The target is a GDP-mannose pyrophosphatase from Alienimonas: MSRPSPDSAEPADRLLHAGKHLELRAKGTWEYAHRPNASAIVALFAVHKGHLICVEQERAPVGVCVLEVPAGLVGDTDADDVPAAAAGRELEEETGYKAETLEQVAVGPPSAGLSDEVVHFFKATNLTRIGDGGGVDGEEITVHRVPLHCAEAWIAGWATTDDRLVDPKVWAALWFLRDEPCDCD

The starting design is a 64-residue minibinder: GRRARLERQLAQAKRKRAFYERGLRQLVAEGEDENADDIPKVREFIVAVRARIVELERQIREAQ

A model of the two together, with the target as the first chain:
Amino acid sequence: MSRPSPDSAEPADRLLHAGKHLELRAKGTWEYAHRPNASAIVALFAVHKGHLICVEQERAPVGVCVLEVPAGLVGDTDADDVPAAAAGRELEEETGYKAETLEQVAVGPPSAGLSDEVVHFFKATNLTRIGDGGGVDGEEITVHRVPLHCAEAWIAGWATTDDRLVDPKVWAALWFLRDEPCDCD
Amino acid sequence: GRRARLERQLAQAKRKRAFYERGLRQLVAEGEDENADDIPKVREFIVAVRARIVELERQIREAQ
């Protein structure tokens, strides 16, 4: 019945260390990162007039600028927060675009061997520019409009610089936006 | 309760109104020709959120 292991805590979730914003926890022998104050992540595959809307910011863990899709936490500001509302808010705050159409297209972990995070992916269309974006609360976010017709070359060119990285979700966005009109000749 | 939920919704709507109004000023300052497609839509969003605020204020008064 029970496992014959001296360390066999059946998958009781244990707190190993609590930082200000992140916990190190374990389930059995698996250590993982947990965000105690958020219920999920949202990420936006957003298009405006034939352009993929990306963001760039320096990411402390990797020490370089990273090209990403707009993304943020669910429930960090309001217990009633839900993924679709969070997606709209994060897009507006980070990029200065409002989407009139948000469709959840996937749910999945960003790094299941590292954290218990789950991302809700939204396709965002019918965008209107409503301001500059750039983030809130000390965030320094640069918005990029990546033309869909040459997006693969544009993103690959980003990746050739040693001090730049591309988040995999940027590449995933191209698949989910494959049927969107491009700004082609 | 219901009143507290309505007050949170009102606070959110007021923040959204302020965000859109600041954005409209920015778009106009950059140039109305450059932002011609977007400015009318932002004005519509402002009208809509102002109407939402009025309705929430009414519901809060009626939730006494």

The site on the target centres on a stretch running from strand into loop, T128, R129, I130, G131 and D132, along with K49, D80, E92, K98 and E100. The binder meets it with two helices. All structures and binding effects described here, however plausible, are computed and have not been measured. Each variant is compared with the parent, the best design up to that point, and all mutations are in the binder.

Q26E alters a glutamine in the first helix that rests against the target's D132. Predicted binding is essentially unchanged, and the parent stays. The glutamate keeps the packing and hydrogen bonds to the backbone of D132, a benefit perhaps cancelled by bringing like charges together.

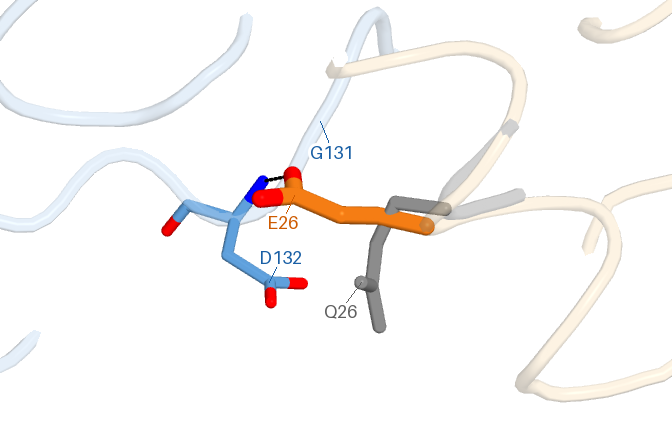
Q26E beside target G131 and D132, with the old side chain gray, the new one orange and target residues blue. These views use one predicted model apiece and draw its polar contacts as dashes; the text follows the consensus of the predictions, so the two can differ.

D38L replaces an aspartate in the second helix that lies against target T128 and R129 and hydrogen bonds to the R129 backbone. The modelled interface deteriorates sharply, and no reliable binding pose emerges. Leucine is similar in size but can neither accept that bond nor complement the arginine's charge, which probably explains the loss.

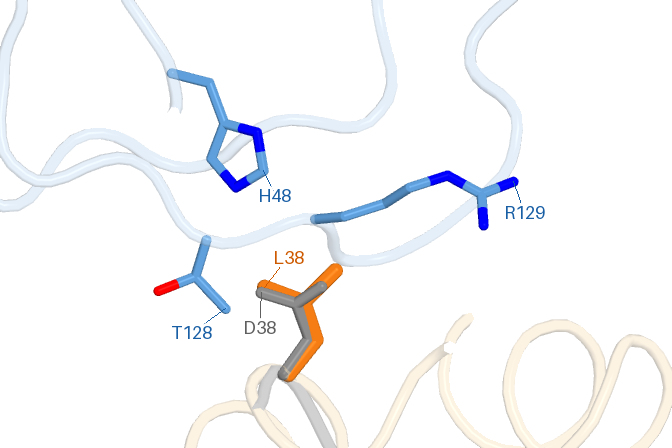
D38L superposed on the parent's pose, with target H48, T128 and R129.

F19Y/F45R changes a phenylalanine in each helix: F19 contacts target E92 and I130, while F45 lies across K98, E100, T128 and I130. The variant is a far poorer predicted binder and cannot be placed with confidence. Both mutations add polarity around the nonpolar I130, but either could be responsible.

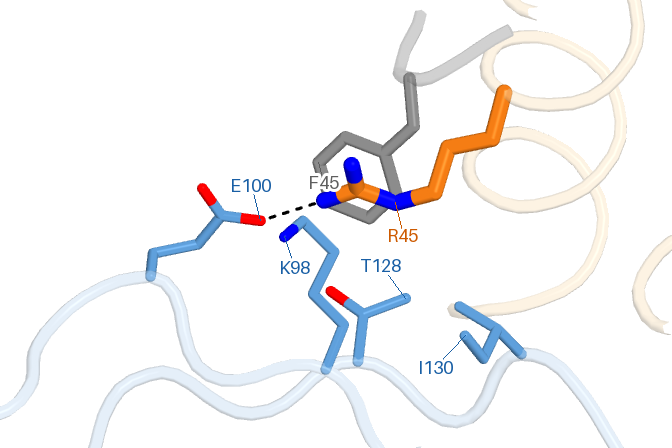
F45R with target K98, E100, T128 and I130.

In L27A/N35K, both original residues meet the target's R129: L27 packs against it, and N35, in the binder's loop, grazes it. The result is a large predicted loss, with the pose left uncertain. Removing the leucine's bulk and putting a positive charge near an arginine are both plausible causes.

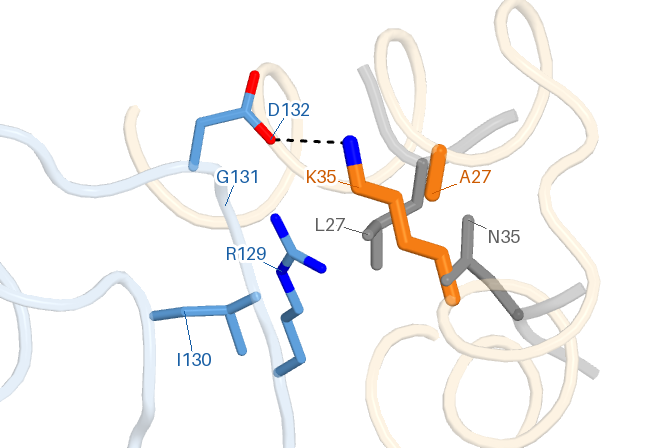
L27A/N35K with target R129, I130, G131 and D132.

Q26N shortens the side chain that leans on target D132. This is predicted to be harmful. Asparagine hydrogen bonds to D132 but no longer packs against it, suggesting that the packing is worth more here than the bond.

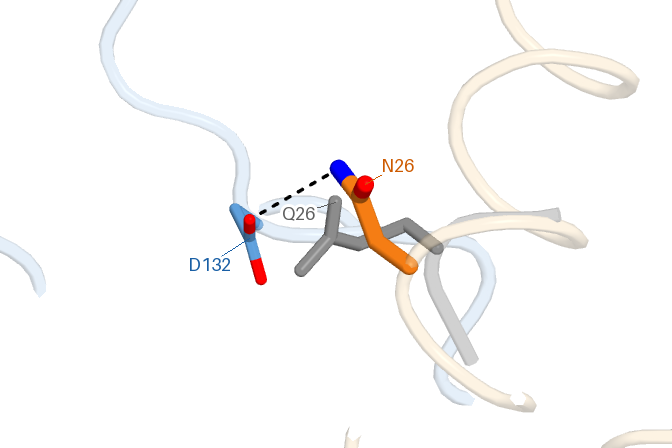
Q26N with target D132.

L24F/D38E combines a change at L24, which has no steady target contact, with a lengthening of the aspartate that holds target T128 and R129. The pair is predicted to be harmless, though it does not displace the parent. F24 also makes no lasting contact. E38 keeps the packing and trades the backbone hydrogen bond for a salt bridge to target K49, while binder L27 loses touch with R129. Given the leucine result, an acidic group at 38 seems more important than that particular bond.

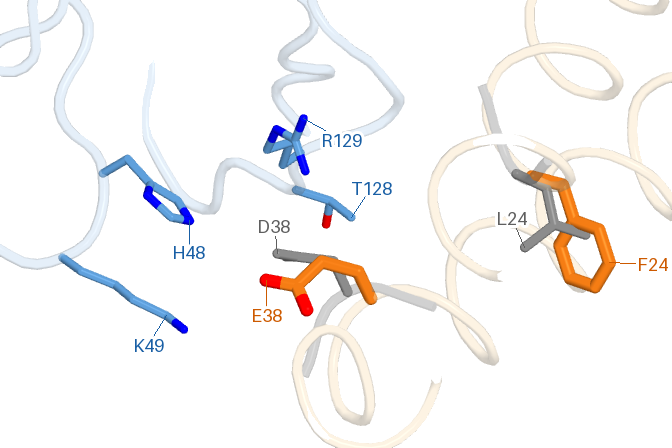
L24F/D38E with target H48, K49, T128 and R129.

Y20N/D38Y alters D38 again, together with a tyrosine that hydrogen bonds to target E92 and packs against I130. Predicted binding is greatly reduced, and the model finds no convincing pose. Asparagine probably lacks the tyrosine's reach, and position 38 loses its charge, but the two effects cannot be separated.

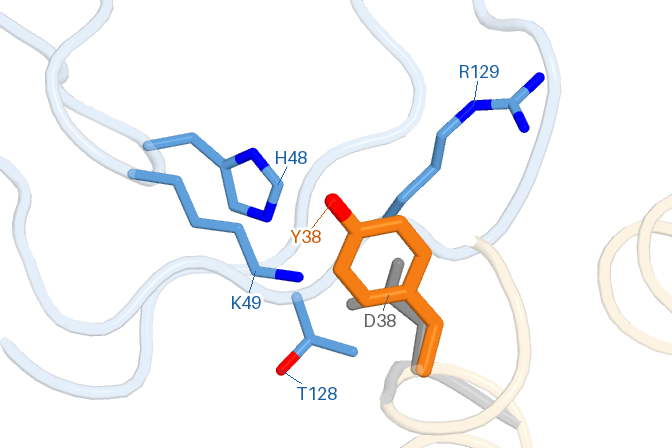
D38Y superposed on the parent's pose, with target H48, K49, T128 and R129.

Q26I puts a branched hydrocarbon in place of the glutamine against target D132. The modelled interface is about as good as before, and the parent is retained. Isoleucine preserves the packing, although binder Y20 loses its hydrogen bond to E92. Contact with D132, more than polarity, appears to be what position 26 supplies.

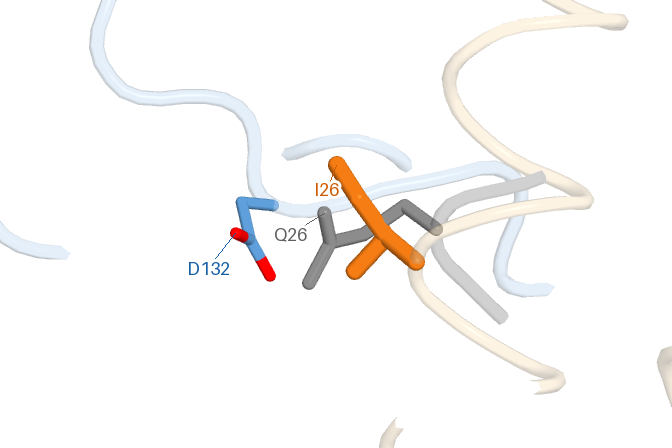
Q26I with target D132.

V42L enlarges a valine in the second helix that touches the target's I130. The modelled interface improves, and this variant becomes the parent. Leucine has the same partner, so the likely explanation is a snugger hydrophobic fit. It also favors a helix more than valine does.

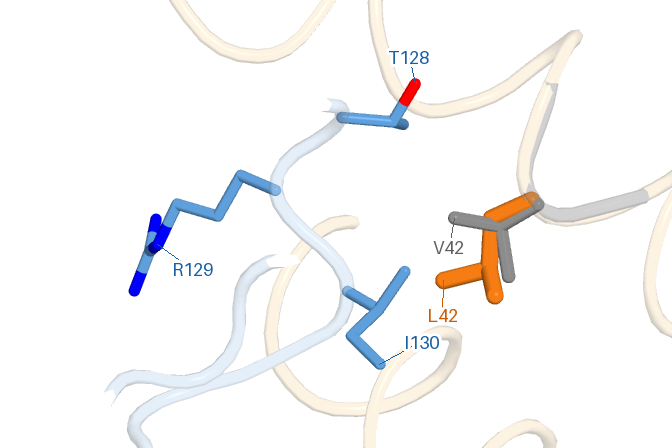
V42L with target T128, R129 and I130.

K16I/F45Q replaces a lysine that only brushes target E92 and the phenylalanine that, in this parent, covers K98, E100 and T128. A large predicted loss follows, with no dependable pose. Losing the broad ring is the more obvious suspect, though K16I may contribute.

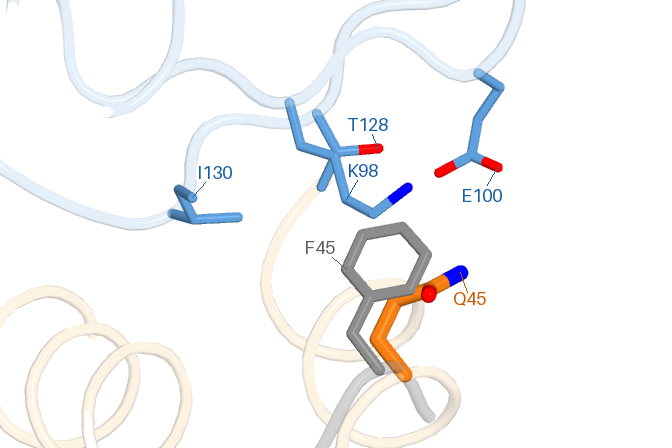
F45Q with target K98, E100, T128 and I130.

K41E reverses the charge of a lysine lying against the target's T128. It is predicted to be very harmful. The glutamate still packs on T128 and even adds a hydrogen bond to it, so the direct contacts do not explain the result. One possibility is that the nearby target E100 favors a positive neighbor.

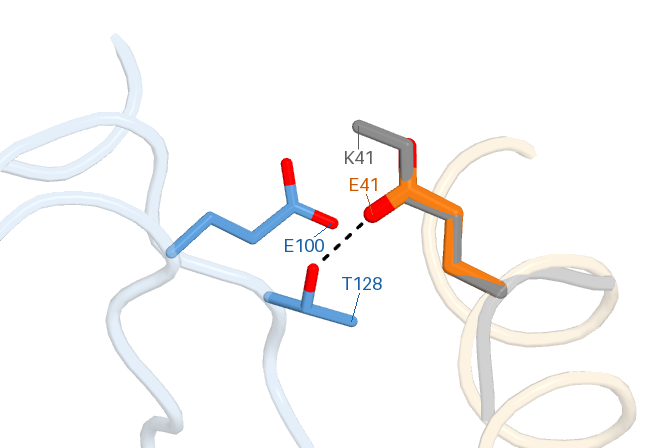
K41E with target E100 and T128.

D38Y/L42W introduces large aromatic residues where D38 meets target T128 and R129 and where L42 meets I130. Predicted binding is severely reduced, and the binder has no well-defined placement. Tryptophan may overfill the space that leucine suits, but losing the acid at 38 could be enough by itself.

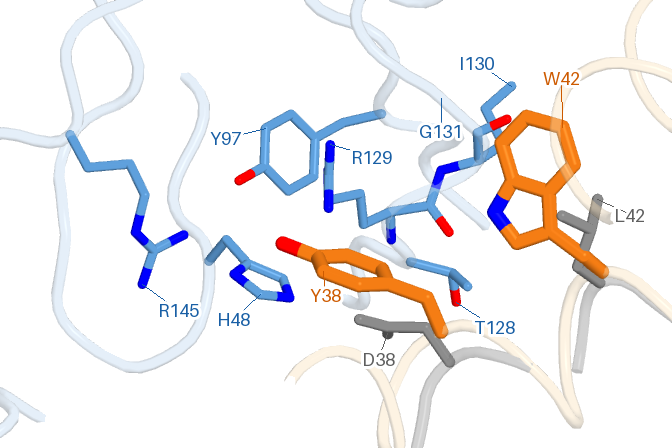
D38Y/L42W superposed on the parent's pose, with target H48, Y97, T128, R129, I130, G131 and R145.

Q26E returns, now on the V42L parent, where the glutamine still rests on target D132. Once more there is no clear predicted gain or loss, and the mutation is not kept. The same backbone hydrogen bond, packing and like-charge approach reappear.

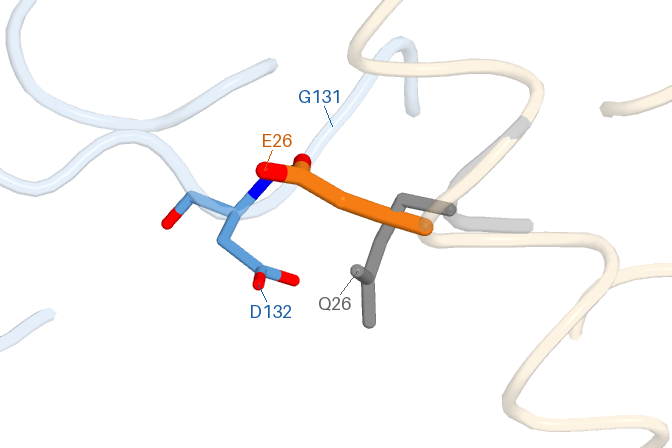
Q26E with target G131 and D132.

G23S/K41L adds a side chain at a glycine that lightly touches target I130 and G131, and replaces the lysine on T128. The modelled interface deteriorates greatly, leaving no trustworthy pose. Serine may crowd the target loop, and leucine, like glutamate before it, removes the positive charge at 41. Neither effect is isolated.

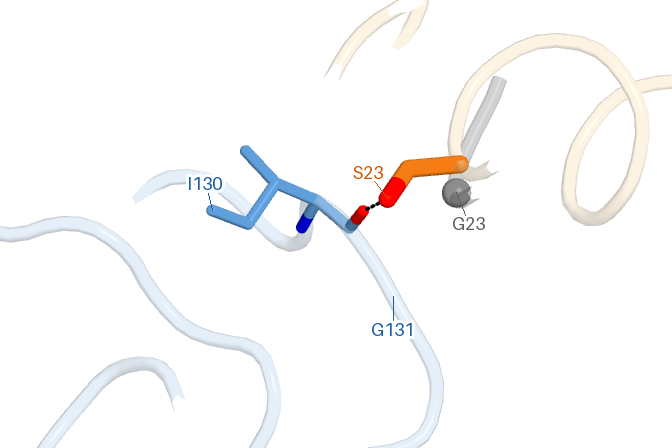
G23S with target I130 and G131.

E30Y/F45L changes a glutamate that forms a salt bridge with target R129 while sitting near D132, along with the ring over K98, E100 and T128. This variant is a poorer predicted binder. Y30 packs against D132 and hydrogen bonds to it, but the salt bridge is gone, and L45 reaches only K98. The new contacts apparently fail to repay those losses.

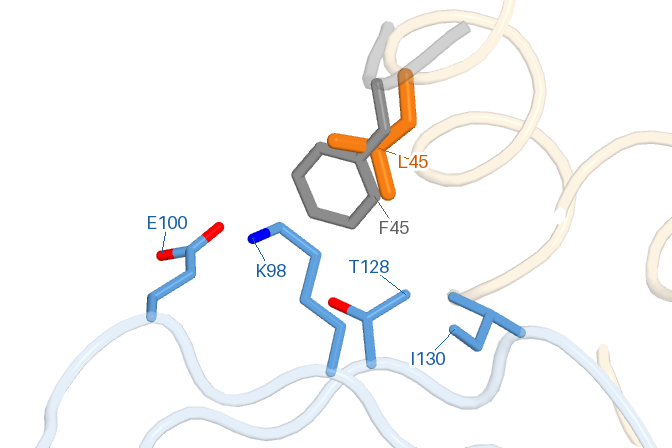
F45L with target K98, E100, T128 and I130.

D37L replaces the aspartate that pairs with the target's K49. Predicted binding is reduced. Leucine packs against the lysine, but this is probably a weak substitute for the salt bridge.

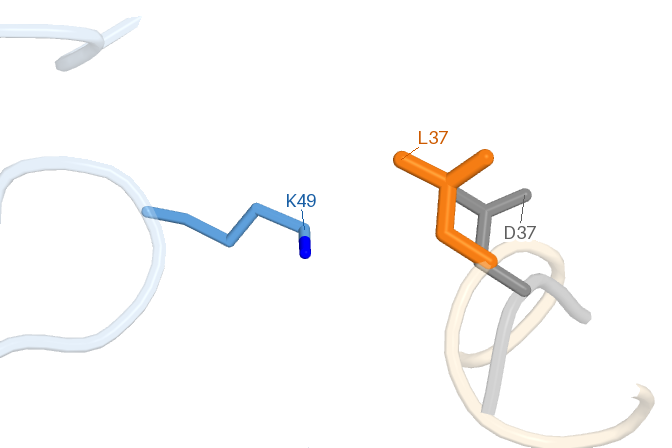
D37L with target K49.

Q9E/F19L alters a glutamine with no steady target contact and the phenylalanine against target E92 and I130. The outcome is a predicted gain, and both mutations are carried forward. E9 makes no lasting contact either, and L19 packs on E92 without reaching I130. The contacts offer no clear explanation. Leucine may fit more comfortably, or E9 may help the arginine-rich helix, but neither has been tried alone.

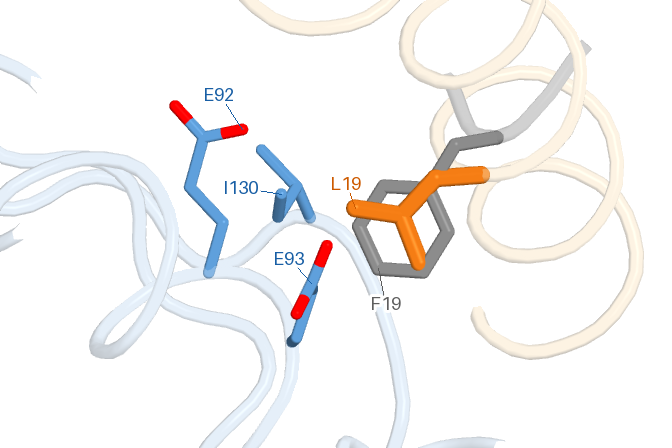
F19L with target E92, E93 and I130.

The best design overall is Q9E/F19L/V42L, a far better predicted binder than the starting design, with a confidently modelled interface: GRRARLERELAQAKRKRALYERGLRQLVAEGEDENADDIPKLREFIVAVRARIVELERQIREAQ

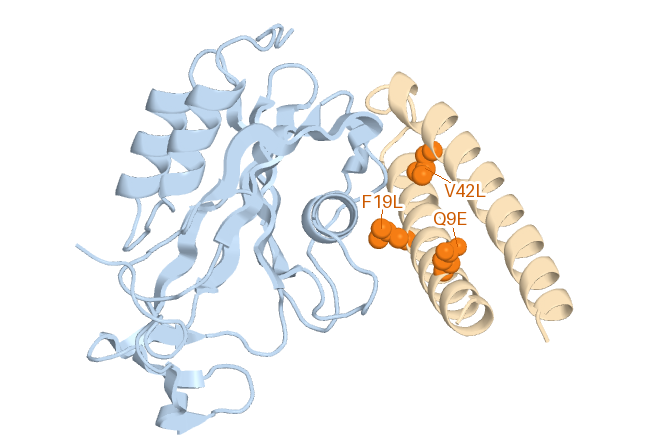
The final complex, with the target pale blue, the binder pale orange and the side chains that differ from the start as orange spheres.

For this target, the predictions favor a nonpolar cluster around I130, formed by binder Y20, L42 and F45. Leucine is preferred to valine at 42. Y20 also hydrogen bonds to target E92, against which L19 packs, while binder L27 rests on R129 and G131. The aromatic residues at 20 and 45 and the glycine at 23 seem worth keeping, although they were changed only in combination with other residues.

Around this cluster, the predictions favor complementary charges: an acid at binder position 38 beside target R129, an aspartate at 37 for K49, and a lysine at 41 against T128. Binder E30 and R8 also keep their salt bridges to R129 and D80. Position 26 accepts glutamine, glutamate or isoleucine, all of which pack against D132. The changes to avoid are hydrophobic replacements of the acids at 37 and 38, charge reversal at 41 and asparagine at 26, along with, less certainly, a very bulky residue at 42.